Reading a nanobody interface on LAMTOR5

The surface this nanobody covers on Ragulator complex protein LAMTOR5 combines hydrophobic side chains on strands, parts of helices, and loops with exposed backbone groups. Everything said here about structure and binding comes from computer prediction, and none of it from measurement.

The target sequence: MESTLEQHLDDTMKNPAIIGVLCTDQQGHILGCRGSLSDEHGGVVSVLARQAASLTKDPTDSPTVCLESDSGNILVRAHGTITVAVHKMSS

The starting nanobody: EVQLVESGGGLVQAGGSLRLFCAASGFTLSGATVAWLRQAPGKRREWVALIYGDGSIKYADSVKDRFTISRDNAKNTVSLQMNSLKPEDTAIYFCARLEGLLSALWGQGTQVTVSS

In silico complex, binder last:
């Protein structure tokens, strides 16, 4: 489990547009992170994903929240019991 | 009182080199994630190079093997060595300390112009 998640985080970071990645459980506890995202962000991203998921009537098709800023975009999505956030910058 | 200041920009001929510096005052850059970005006229700001707090480094594909980012903790600076410059590297170059989830501390930028 732990090494598989670490490998997926490392693979995600190979994308030249991605400068940070974060995974949390449903309560916002950090499962892993890399780069520009860190454990202090876990609570807020998990809440965003849960609130966004409540907007859909299909519980298997969670929306992606895109937060746009001059410092890049944060994309947040729930995947079952975990939340994934990526920090993307244009290259 | 907290600021980043870029320097080292200027006019250079294609194939030449420049070294940019990003100096911090009011805080330390040690342990910080610092990025260089650039904005050419009529284009969106794009990232160029990034050095993470742990010292790992990431480059945009367009500058890989030509640009080198480094940190000097003693001088509280981050620098960008730019070699083999091309006219398409012409832009205002900004340094930024990434903060929080969606925020950064930005410098005012330094102009780099590469003539053909």
């Amino acid at each position: 489990m732990e090494s598989t998640l670490e490998q997926h985080l490392d693979d995600t970071m190979k994308n030249p547009a991605i400068i940070g990645v974060l995974c949390t459980d449903q309560q916002g506890h950090i499962l892993g992170c890399r780069g520009s995202l860190s454990d202090e962000h876990g609570g807020v991203v998990s809440v965003l994903a849960r609130q966004a998921a409540s907007l859909t009537k299909d519980p298997t098709d969670s929306p992606t929240v895109c937060l746009e800023s001059d410092s890049g975009n944060i994309l947040v999505r729930a995947h079952g019991t975990i939340t994934v956030a990526v920090h993307k910058m244009s290259s | 009182e907290v600021q980043l200041v870029e320097s080292g920009g200027g006019l250079v001929q294609a194939g030449g080199s420049l070294r940019l510096f990003c100096a911090a005052s009011g805080f330390t850059l040690s342990g910080a994630t610092v990025a260089w970005l650039r904005q050419a006229p009529g284009k969106r700001r794009e990232w160029v190079a990034l050095i993470y707090g742990d010292g790992s480094i990431k480059y945009a594909d367009s500058v890989k093997d030509r640009f080198t980012i480094s940190r000097d903790n003693a001088k509280n600076t981050v620098s960008l060595q730019m070699n083999s410059l091309k006219p398409e590297d012409t832009a205002i170059y900004f340094c930024a300390r990434l903060e929080g989830l969606l925020s950064a501390l930005w410098g005012q930028g330094t102009q780099v112009t590469v003539s053909s």

Numbering runs sequentially along each chain and follows no antibody scheme. At the start, the binder's CDR2 sets L50 against target I19 and Y52 against target G35, while its K58 hydrogen-bonds to nearby target backbone. From CDR3, L101 and L102 cover a patch around target I74. Binder framework residues L37, E46 and W47 meet the target's C-terminal tail. Each mutant is built on the best binder so far, the incumbent, and compared with it.

Q: Binder A32 and T33, in CDR1, have no steady contact with the target. What does A32S+T33W do?

A: Predicted binding is far weaker, and the nanobody can no longer be placed with confidence. The tryptophan may be too bulky here, but its effect cannot be separated from that of the serine.

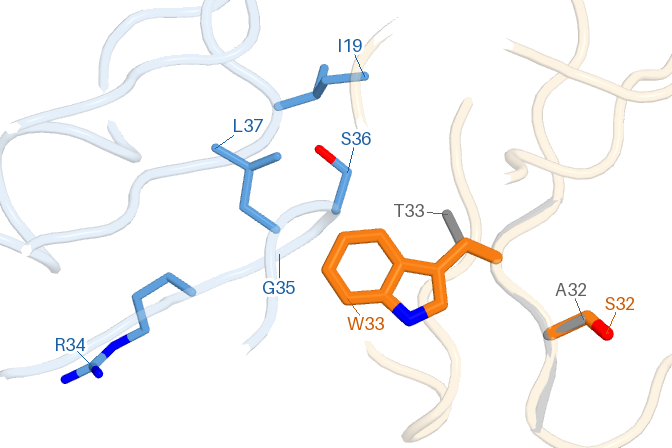
A32S+T33W is laid onto the starting pose near target I19, R34, G35, S36 and L37, with old side chains gray, new ones orange and target residues blue. Each close-up shows one of several predicted models, with close polar atoms joined by dashes; the text counts only contacts that most of the models share.

Q: In CDR2, binder Y52 hydrogen-bonds to the backbone of target I19 and rests on G35. What happens when Y52F removes its hydroxyl?

A: Predicted binding is stronger, and this mutant becomes the incumbent. F52 lies against target M13, I19, G35 and S36. Binder T33 now reaches target S36, and binder L102 adds a backbone hydrogen bond to target S69, while the contacts of binder L37 and W106 lapse. Plausibly the ring settles better without a hydroxyl to accommodate.

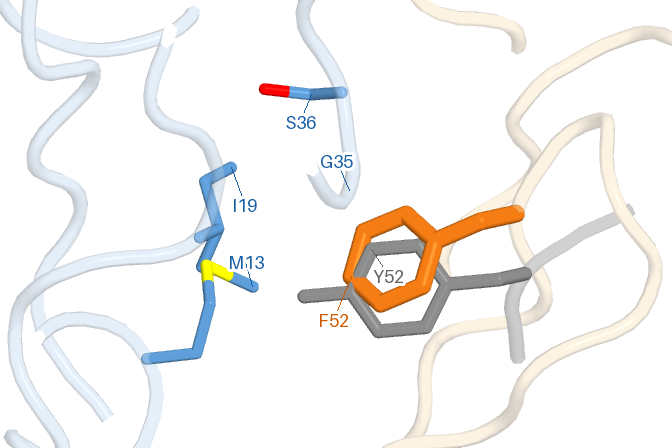
Y52F is shown with target M13, I19, G35 and S36.

Q: Binder L101, in CDR3, touches target H41, V45 and I74. How does its isomer fare in L101I?

A: The mutant is predicted to bind much more weakly, with no reliable arrangement of the complex. Isoleucine branches closer to the backbone, so shape probably matters here as well as hydrophobicity.

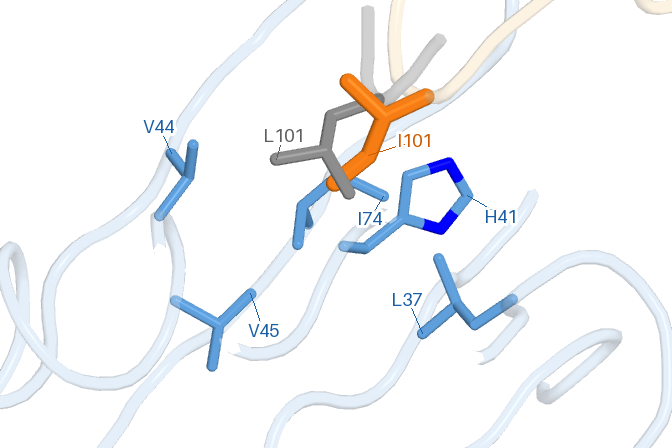
L101I appears among target L37, H41, V44, V45 and I74.

Q: Beside that leucine, binder L102 packs against target L67 and S69 and makes backbone hydrogen bonds to S69 and S71. What if both turn aromatic, in L101Y+L102F?

A: Modelled binding weakens greatly, and no dependable pose emerges. The rings may not fit where the leucines do, though either mutation could be responsible.

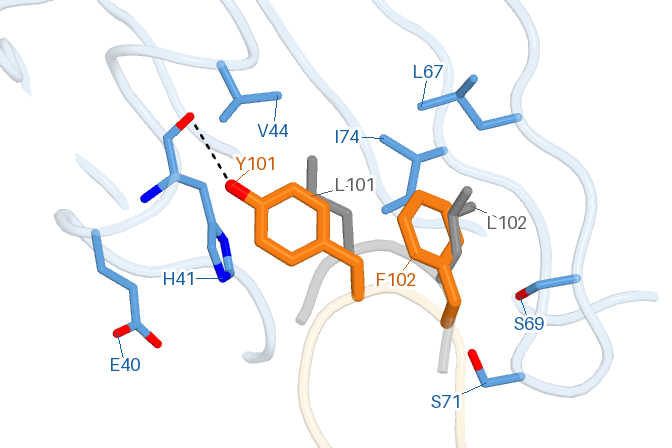
L101Y+L102F is drawn with target E40, H41, V44, L67, S69, S71 and I74.

Q: Binder L50, in CDR2, leans on target I19. What comes of enlarging it with L50W?

A: The prediction is for stronger binding, so W50 joins F52 in the incumbent. It still rests on target I19, while binder F52 loses target M13 and binder L101 loses target V45. The broad indole may cover the isoleucine more fully, but the contacts alone do not explain the gain.

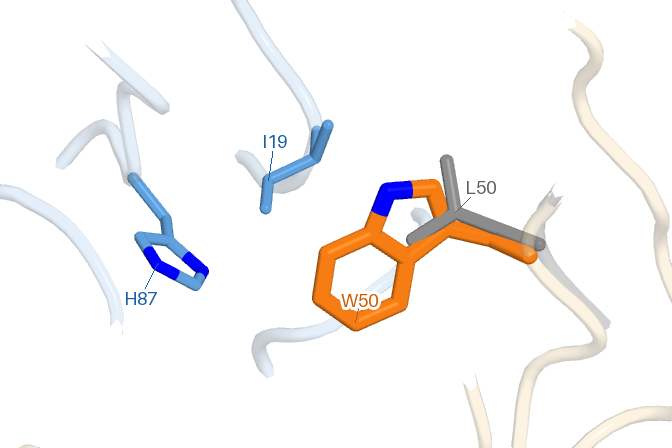
L50W is shown beside target I19 and H87.

Q: Binder T33 now sits against target S36. How does T33Y fare on its own?

A: Far weaker binding is predicted, and the binder's placement becomes uncertain. Together with the earlier mutant containing T33W, this suggests little room for a large ring here.

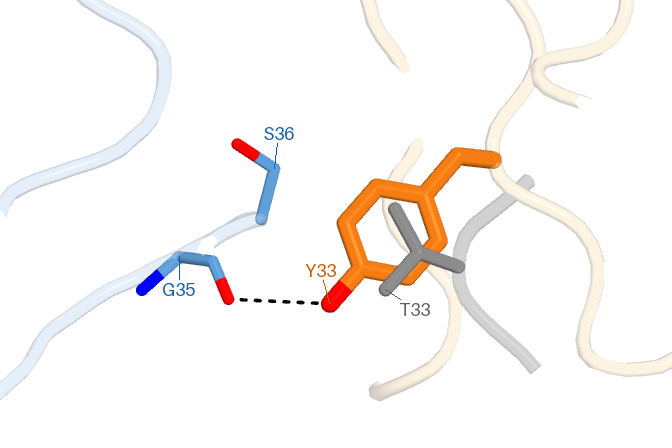
T33Y appears with target G35 and S36.

Q: Binder L102 currently touches target L67, S69 and I74 and keeps its backbone hydrogen bonds. What about L102W?

A: Computed binding is much weaker, with no trustworthy model of the complex. Both mutants with a ring at this position fare poorly, which suggests that the patch suits a smaller aliphatic side chain.

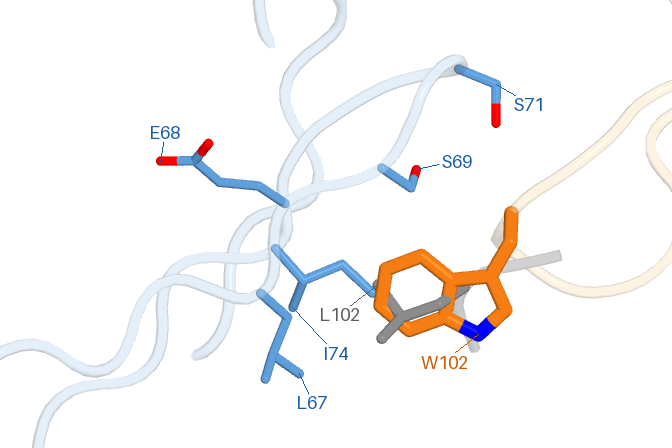
L102W is drawn with target L67, E68, S69, S71 and I74.

Q: The ring of binder F52 covers target I19, G35 and S36. What follows from F52A?

A: Predicted binding falls sharply, and the nanobody finds no convincing position. A methyl group presumably cannot span the surface that the ring covers.

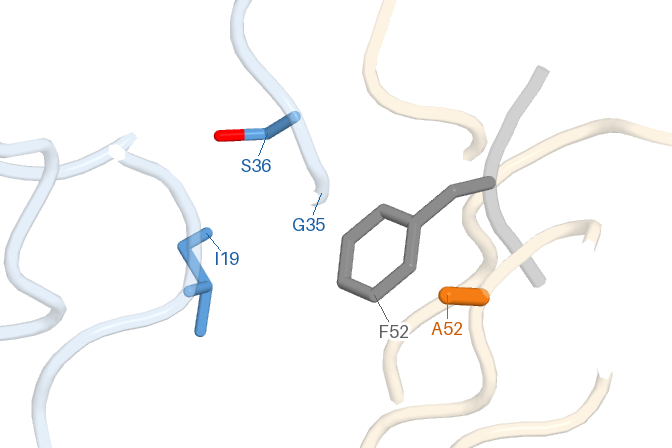
F52A is shown with target I19, G35 and S36.

Q: Binder K58 hydrogen-bonds to the backbone of target M13, N15 and I18, while binder L98, in CDR3, only grazes target S36, S71 and H87. Where does K58Q+L98H lead?

A: It leads to much weaker predicted binding and an unresolved pose. Losing the lysine's hydrogen bonds is a reasonable suspicion, but the histidine could also contribute.

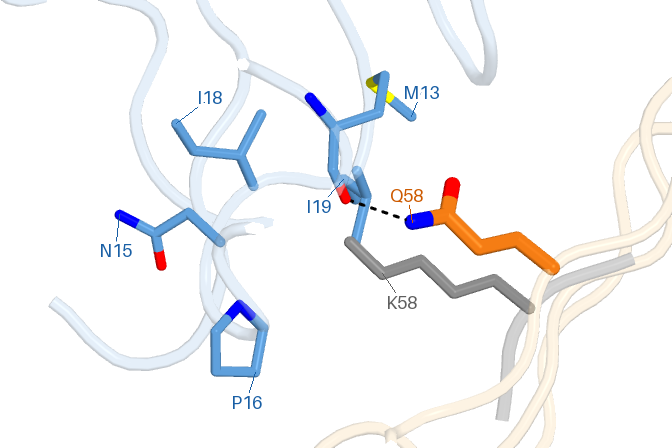
The K58Q mutation is drawn with target M13, N15, P16, I18 and I19.

Q: Binder S103, in CDR3, just brushes target S71. What does S103P do?

A: Binding is predicted to be far weaker, with no firm placement on the target. So light a contact hardly explains this. Proline restricts the backbone and removes an amide hydrogen, which might distort the loop carrying binder L101 and L102.

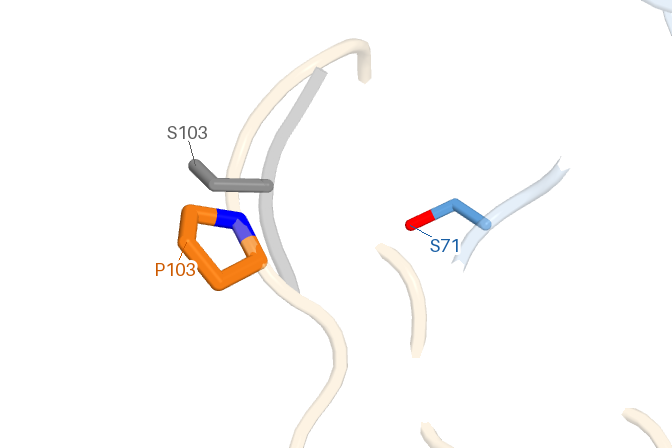
S103P appears beside target S71.

Q: Binder L98 still skims target S36, S71 and H87, and binder A104, also in CDR3, scarcely reaches target S71. How does L98Q+A104Y compare?

A: Predicted binding strengthens, and both mutations enter the incumbent. Q98 rests on target S36 and hydrogen-bonds to its backbone, and Y104 lies against target S71, although binder L102 gives up its backbone bond to target S69. Turning marginal contacts into steady ones probably helps, but neither mutation can be credited alone.

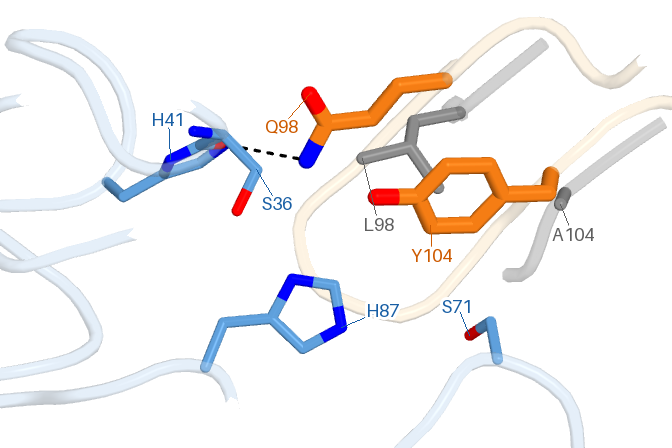
L98Q+A104Y is shown with target S36, H41, S71 and H87.

Q: In this incumbent, binder F52 touches target M13, I19, G35 and S36, and binder Y104 touches target S71. What is the effect of F52L+Y104W?

A: Modelled binding is much weaker. W104 keeps target S71, but L52 holds only target I19 and G35. The framework changes too: binder E46 loses target S91, and binder W47 trades target I19 for S71 and loses its hydrogen bond to target M89. Reduced coverage at position 52 is a plausible cause, though not an isolated one.

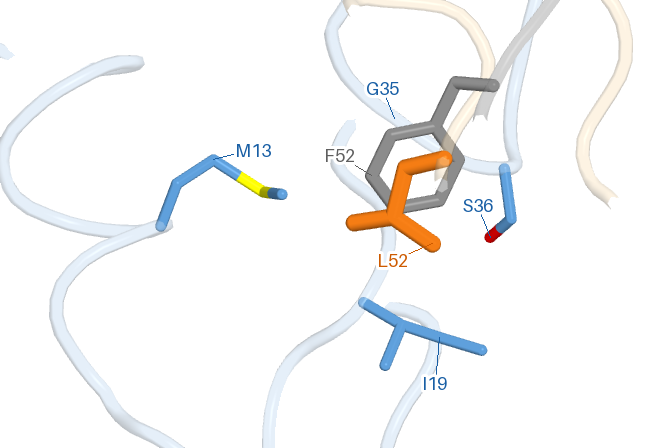
The F52L mutation is drawn with target M13, I19, G35 and S36.

Q: Binder L101 lies against target H41 and I74. What if L101K puts a charge there?

A: A large drop in predicted binding follows. K101 touches target H41 and V44 on the helix but leaves I74 on the strand. Leucine's compact, nonpolar end probably bridges the two better than a flexible, charged chain can.

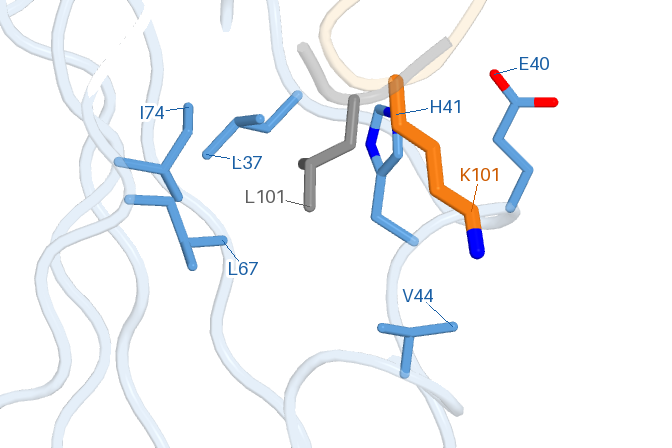
L101K appears among target L37, E40, H41, V44, L67 and I74.

Q: Binder K58 still donates hydrogen bonds to the backbone of target M13, N15 and I18. How does K58F fare?

A: Predicted binding is far weaker, and the complex cannot be modelled confidently. A phenyl ring has no donor to offer backbone carbonyls, which likely accounts for the loss.

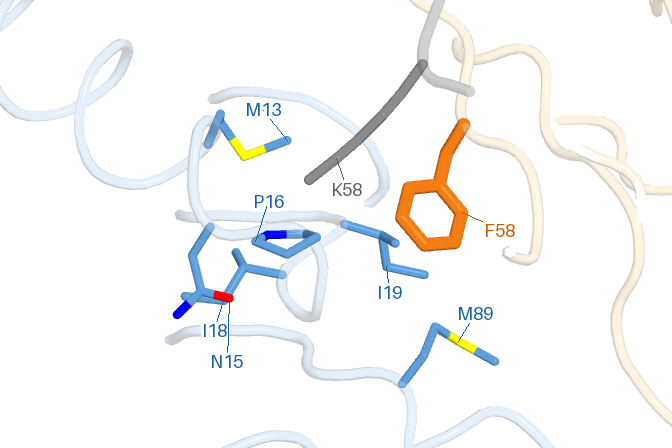
K58F is shown with target M13, N15, P16, I18, I19 and M89.

Q: And if that backbone-binding lysine gives way to a small polar residue, in K58S?

A: Again the computed binding is much weaker. S58 makes no lasting contact, and binder E46 and W47 lose contacts with the target's tail. Serine is probably too short, so the site seems to need both reach and a strong donor.

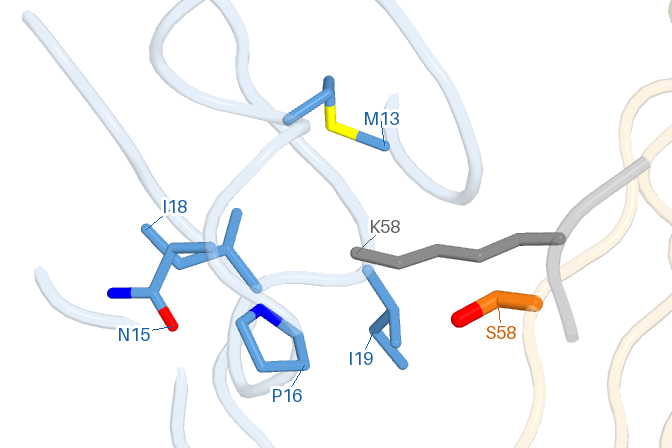
K58S is drawn with target M13, N15, P16, I18 and I19.

Q: Binder F52 spans target M13, I19, G35 and S36. What does a branched hydrophobic side chain do there, in F52I?

A: It weakens predicted binding greatly. Like leucine before it, I52 keeps target I19 and G35 but misses M13 and S36. Binder E46 and W47 again lose contacts, though binder K58 gains one with target I19. This single mutation supports the inference that the flat ring matters.

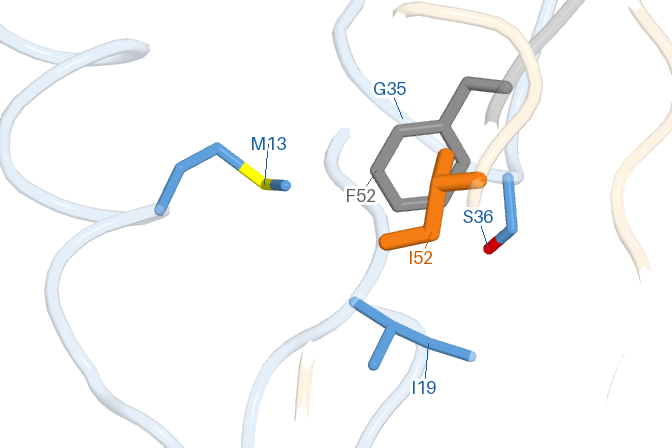
F52I appears with target M13, I19, G35 and S36.

The best design overall carries L50W+Y52F+L98Q+A104Y. Its interface is modelled with confidence, and its predicted binding is far stronger than that of the starting nanobody.

Its sequence: EVQLVESGGGLVQAGGSLRLFCAASGFTLSGATVAWLRQAPGKRREWVAWIFGDGSIKYADSVKDRFTISRDNAKNTVSLQMNSLKPEDTAIYFCARQEGLLSYLWGQGTQVTVSS

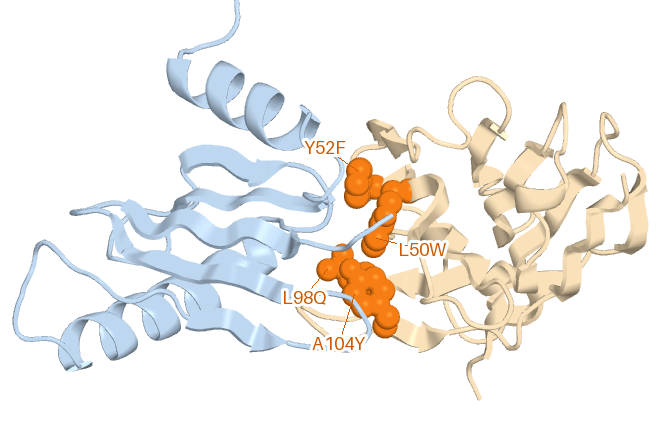
The whole final complex is shown with the target pale blue, the binder pale orange and the side chains that differ from the start as orange spheres.

What, then, does this target want from a binder? Around target I19, the predictions favor broad aromatic surfaces from CDR2: tryptophan at binder position 50 and phenylalanine at 52. They favor lysine at binder position 58, long enough to hydrogen-bond to the backbone of target M13, N15 and I18. In CDR3 they favor leucines at 101 and 102, covering target H41, L67, S69 and I74, and, as a pair, glutamine at 98 and tyrosine at 104, meeting target S36 and S71. Binder E46 and W47 complete the interface along the target's tail.

The predictions argue against a large ring at binder position 33 or 102, a small or aliphatic residue at 52, giving up the lysine at 58, isoleucine or lysine at 101, and proline at 103. On this surface, they favor a close match of shape over hydrophobicity or bulk alone.